User: What surface does the binder cover, and what are the starting sequences?

Model: It covers a largely hydrophobic, mostly helical face of a cyclic nucleotide-binding domain-containing protein from an Ignavibacteria bacterium. Nothing here rests on experiment: structures and effects alike are predicted.

Target: MKEENNNIQVRSSLWSNIFKAESDEQKILDLLRKFPAFADLKKRELKMIRKIVHVREYLPNEIIFYEGDPGVSMFIIESGKVEISHTFKSGIKQELALLFAGDFMGEFSAIVEGFRTATATALTNTRLLIIFRPDLLELINREPSLGVKILLGFSKIFVEKLRNLNRDYLNLYELLHIEKQIEK

Starting binder: SRLRREIEFLLSILEKAAEAIRSGEDPSDLIALLRKFIKFVEVIIKGSPNLSEAFEEFVETFEKIRRRRQ

This three-helix minibinder is the initial reference. Each design is compared with the reference, which is always the best so far.

User: What does I21W do in the binder's first helix?

Model: Predicted affinity is essentially unchanged. Ile21 has no consistent contact with the target, while tryptophan reaches target Ser145. That added contact apparently offers little, and the reference stands.

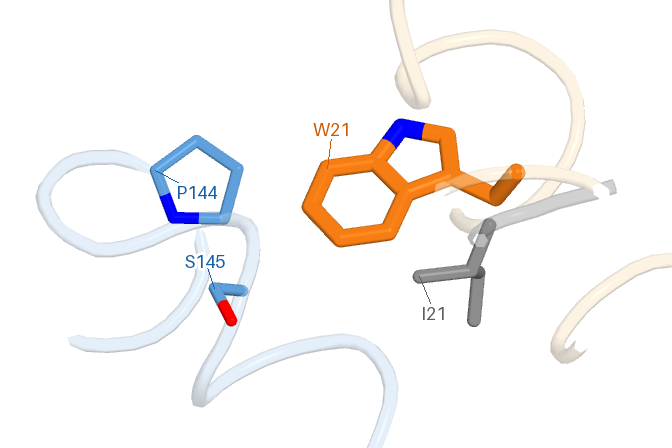
I21W beside target Pro144 and Ser145, with the old side chain gray, the new one orange and target residues blue. The close-ups each come from a single predicted structure, whose polar contacts are dashed; the text goes by what most predictions agree on, which may be fewer bonds.

User: And F37L, in the second helix?

Model: The calculation strongly disfavors it. Phe37 lies against target Ser155 and Val159, whereas the leucine design has no reliable binding mode. The smaller side chain probably cannot fill the ring's space.

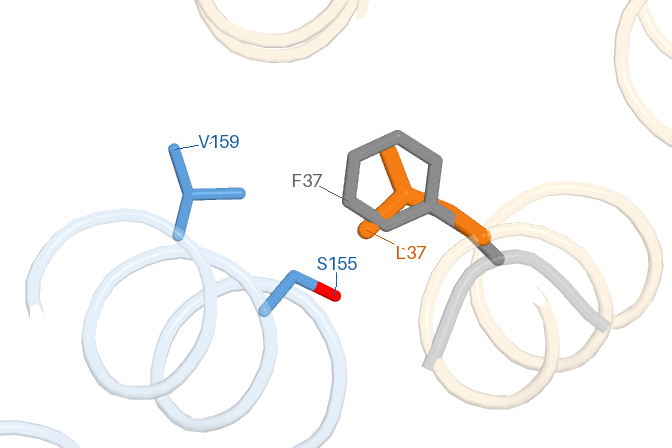
F37L with target Ser155 and Val159.

User: What about I31Q, in the same helix?

Model: Predicted affinity decreases sharply. Ile31 nestles among target Ile140, Pro144, Val148 and Leu151; with glutamine, the binder cannot be placed with confidence. A polar amide likely suits this greasy patch poorly.

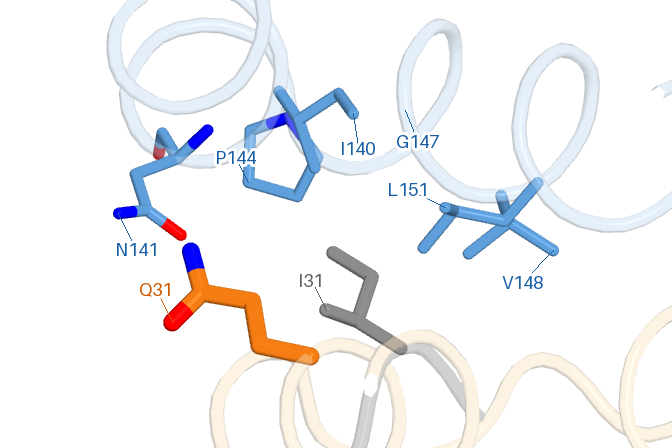
I31Q overlaid on the reference pose, near target Ile140, Pro144, Val148 and Leu151.

User: How does L11E fare in the first helix?

Model: Predicted affinity increases, making this the new reference. Glutamate keeps leucine's contact with target Val159 and adds a salt bridge to target Arg163, while binder Glu8 loses its own. The binder shifts, bringing its Leu3 and Ile7 against target Asn166. Position 11 seems well placed to offer both a carbon stem for packing and a charged tip.

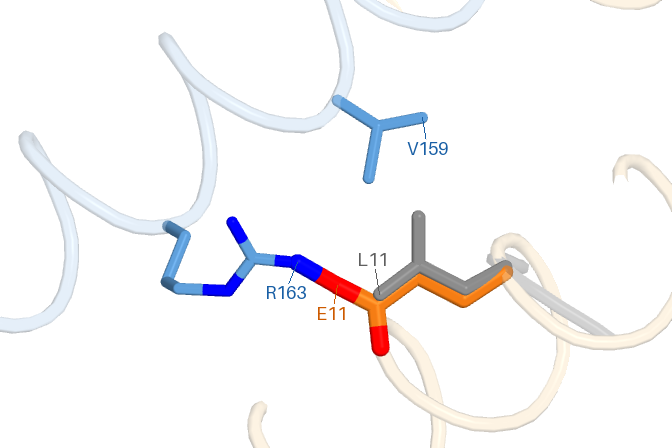
L11E with target Val159 and Arg163.

User: Suppose I31V, K39F and V41A go into the second helix together.

Model: The predicted effect is strongly negative. Val31 still occupies isoleucine's patch, but Phe39 loses lysine's contact with target Val112, and Ala41 only grazes target Phe158, which valine lies against. Binder Ile45 also loses target Lys161 and Leu165. Thinner packing may be responsible, though no single swap can be blamed.

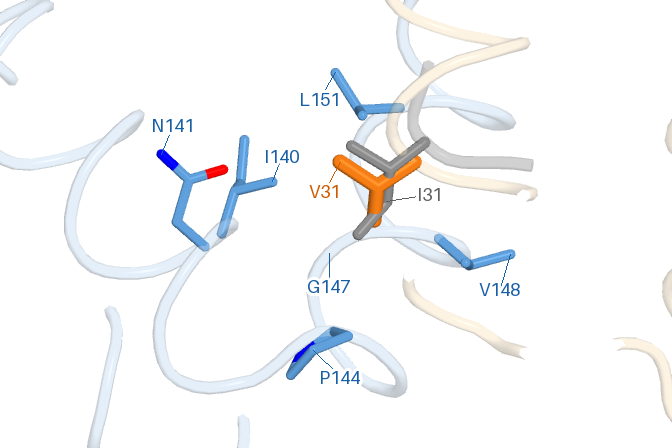
I31V with target Ile140, Pro144, Gly147 and Leu151.

User: What about I7Q, I31L and K39W?

Model: This trio is heavily disfavored by the calculation. In the reference, Ile7 meets target Leu162, Arg163 and Asn166, Ile31 fills its hydrophobic patch, and Lys39 touches target Val112. The new design has no dependable placement, so its contacts cannot reveal which swap matters.

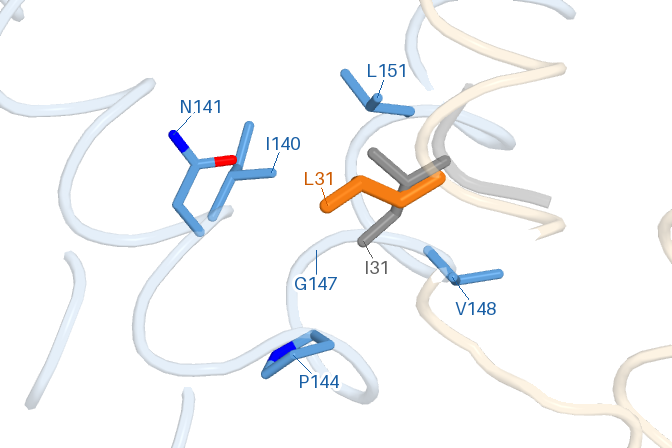
I31L near target Ile140, Pro144, Val148 and Leu151.

User: What happens with K46F, further along the second helix?

Model: The predicted effect is neutral. Phenylalanine keeps lysine's contact with target Thr117 and adds target Phe108, but binder Ile45 loses target Lys161. Gain and loss may cancel, and lysine stays.

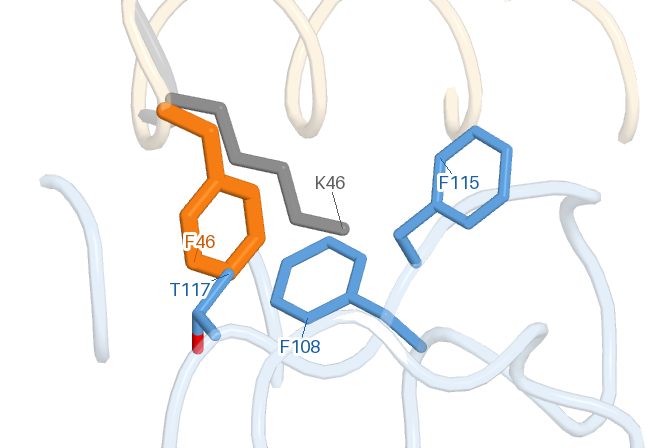
K46F with target Phe108, Phe115 and Thr117.

User: And R4F, I7H and E42Y together?

Model: Predicted affinity decreases. Arg4 only brushes target Asn166, and Phe4 finds no steady partner. His7 hydrogen-bonds to target Arg163 and touches Val159, but gives up isoleucine's contacts with target Leu162 and Asn166. Tyr42 meets target Phe108 and Val112, as glutamate does. Lost packing at position 7 is a plausible cause, but it is not isolated.

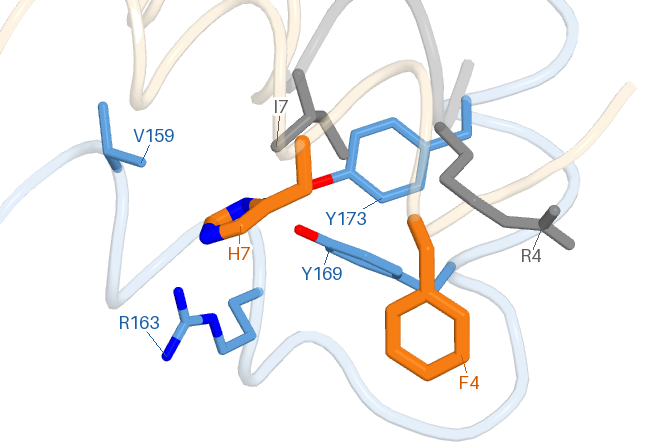
I7H and R4F, with the old binder overlaid on the new pose, near target Val159, Arg163, Tyr169 and Tyr173.

User: What does I38L do in the middle of the second helix?

Model: The calculation disfavors it. Ile38 rests on target Ile111, Ser155 and Phe158; leucine keeps these and adds Leu151 and Phe154. The contacts alone do not explain the loss. Perhaps isoleucine's branching near the backbone fits this site better.

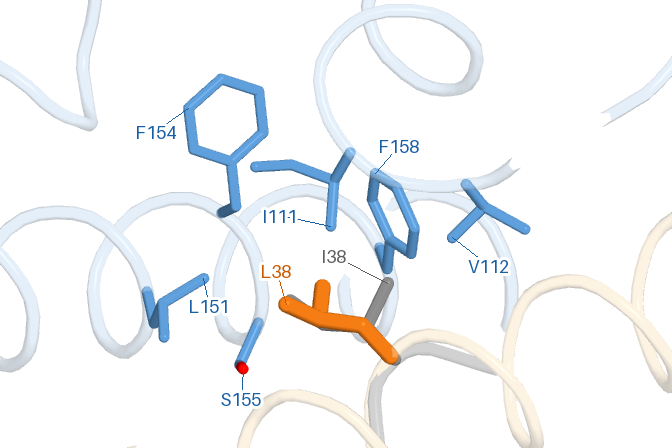
I38L among target Ile111, Leu151, Phe154, Ser155 and Phe158.

User: How about I21F?

Model: The predicted effect is positive, and this design becomes the reference. In the pose adopted since L11E, Ile21 touches target Val148 and Leu152. Phenylalanine instead spans target Ser145, Val148 and Lys149, although binder Leu14 loses some packing. The flat ring may cover this surface better. Tryptophan's neutral result comes from the earlier pose, so the two rings are not directly comparable.

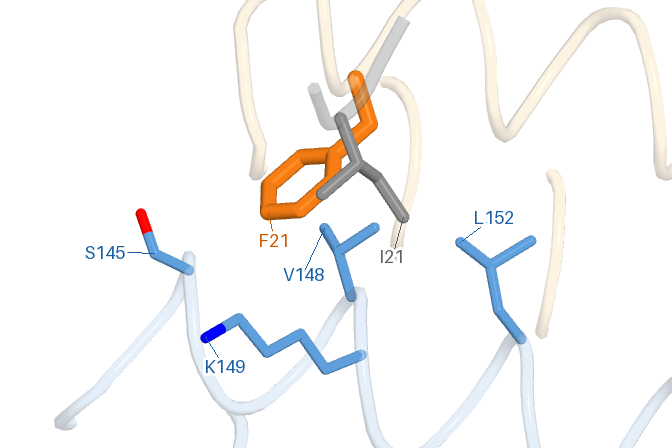
I21F with target Ser145, Val148, Lys149 and Leu152.

User: What about S1V, at the binder's N-terminus?

Model: Predicted affinity holds steady. Serine and valine alike only skim target Asn166 and Leu170, probably too loosely for added hydrophobicity to matter. Serine stays.

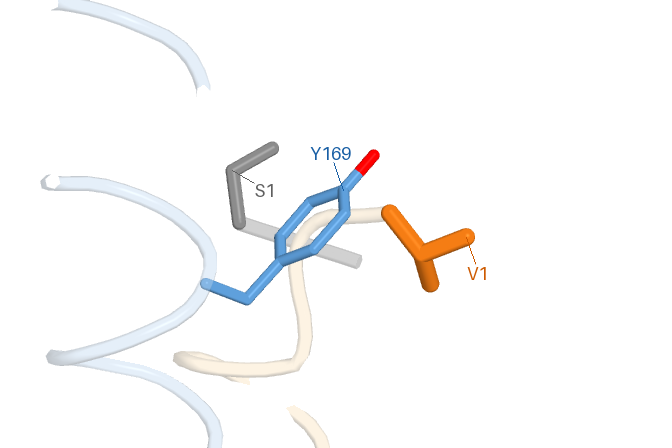
S1V near target Tyr169, with the old binder overlaid on the new pose.

User: And I31V, R35L and I44L, all in the second helix?

Model: The calculation favors them, and all three enter the reference. Val31 keeps target Ile140, Pro144 and Leu151 and adds Gly147. Leu35 retains arginine's contact with target Leu151 but not Leu137, and Leu44 meets target Leu162 as isoleucine does. Binder Pro27 and Leu34 also gain target Ser145 and Val148, respectively. The helix may sit more snugly, but the credit is shared. Valine at 31 is evidently acceptable, despite its presence in an earlier disfavored trio.

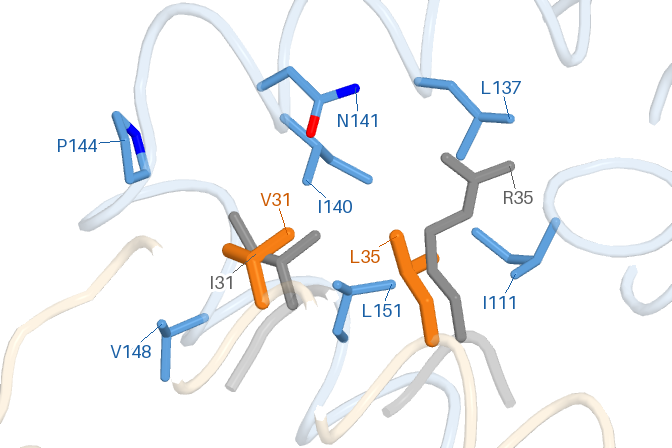
I31V and R35L near target Leu137, Ile140, Pro144 and Leu151.

User: What does K46F do on this reference?

Model: Again the calculation is indifferent. Here Lys46 has no lasting target contact, while phenylalanine reaches target Phe108 and Thr117. Since the ring helps in neither background, this spot is probably peripheral.

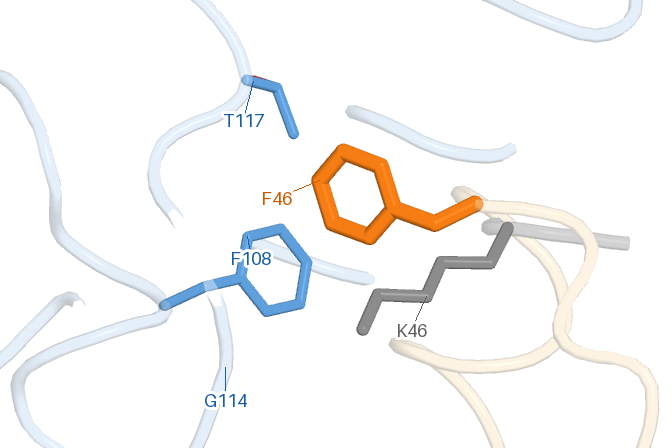
K46F with target Phe108, Gly114 and Thr117.

User: What about L34F and E42M in the second helix, with F58Y in the third?

Model: Predicted affinity decreases steeply. Phe34 keeps leucine's partners, target Val148, Leu151 and Leu152, and Met42 keeps glutamate's, target Phe108 and Val112. Tyr58 loses phenylalanine's hold on target Leu172, Leu175 and Leu176. Either that loss or crowding at position 34 could contribute; this design cannot separate them.

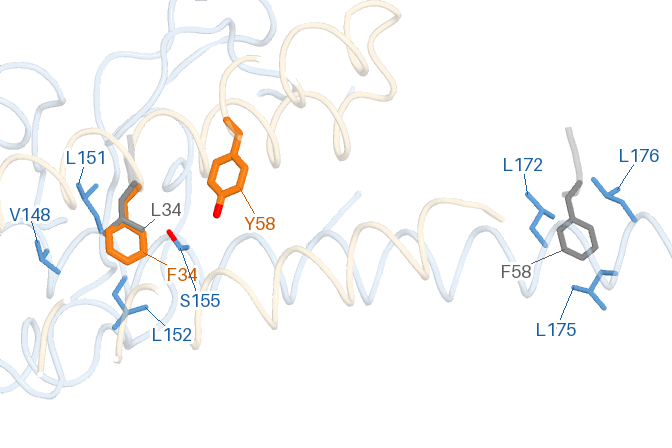
L34F and F58Y with target Val148, Leu151, Leu152, Leu172, Leu175 and Leu176.

User: And E42V alone?

Model: It makes no appreciable difference to predicted affinity. Valine keeps target Phe108 and Val112 and adds Phe158. Glutamate's carbon stem seemingly supplies enough packing already, and it is retained.

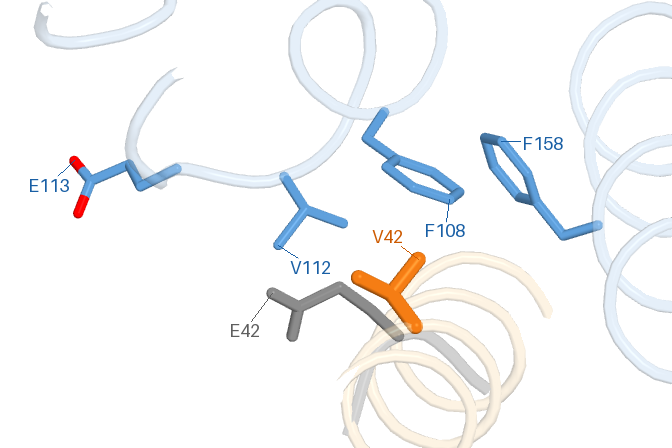
E42V with target Phe108, Val112, Glu113 and Phe158.

User: What does E6N do in the first helix?

Model: The predicted effect is negligible. Neither glutamate nor asparagine engages the target consistently, which likely explains why the charge is dispensable. The reference stands.

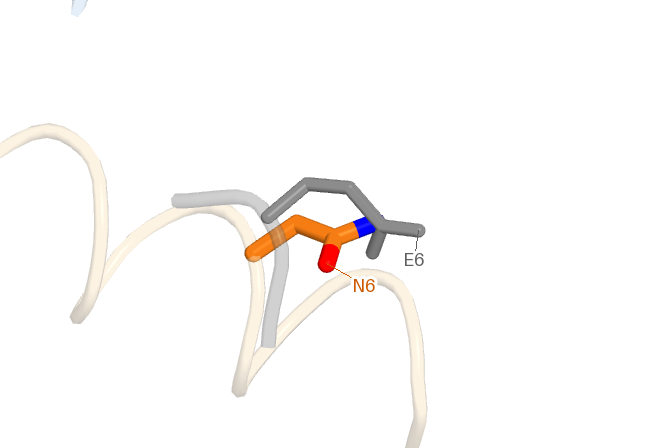
E6N, with no target residue close enough to draw.

User: How does F58E fare?

Model: Predicted affinity stays about level, so the swap is not kept. Of phenylalanine's partners, target Leu172, Leu175 and Leu176, glutamate retains only Leu176. This packing therefore seems to matter little. That points toward the second-helix swaps as the trouble in the design containing F58Y, though tyrosine alone is untested.

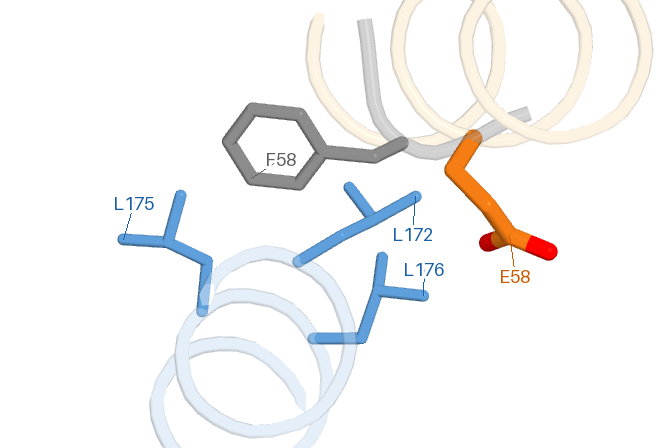
F58E with target Leu172, Leu175 and Leu176.

User: Which design is best overall?

Model: The one carrying L11E, I21F, I31V, R35L and I44L. The calculation favors it by a wide margin over the start and models its interface confidently.

Final binder: SRLRREIEFLESILEKAAEAFRSGEDPSDLVALLLKFIKFVEVLIKGSPNLSEAFEEFVETFEKIRRRRQ

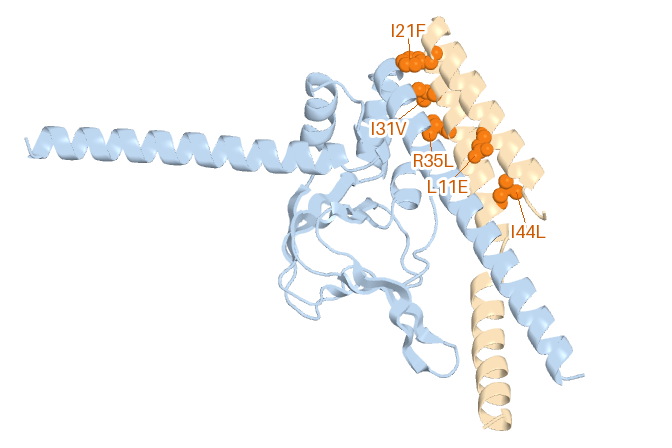
The final complex, with the target pale blue, the binder pale orange and side chains that differ from the start as orange spheres.

User: So what does this target want from a binder?

Model: The predictions favor a closely fitted hydrophobic stripe along the binder's second helix. That means isoleucine or valine at 31 against target Ile140, Pro144 and Leu151, phenylalanine at 37 over target Ser155 and Val159, and isoleucine at 38 against target Ile111 and Phe158. Binder Leu34, Leu35, Val41, Leu44 and Ile45 complete the stripe, although their individual contributions are not isolated.

From the first helix, they favor glutamate at 11 to pair with target Arg163, and phenylalanine at 21 across target Ser145, Val148 and Lys149. Binder positions 1, 6, 42, 46 and 58 each tolerate the single swaps tried, without gain.

The swaps to avoid are glutamine at 31 and leucine at 37 or 38. Designs that enlarge 34, shrink 41, put an aromatic at 39 or make 7 polar are also disfavored, though they are seen only in combinations. Throughout, a side chain's fit appears to count for more in predicted affinity than how many neighbors it touches.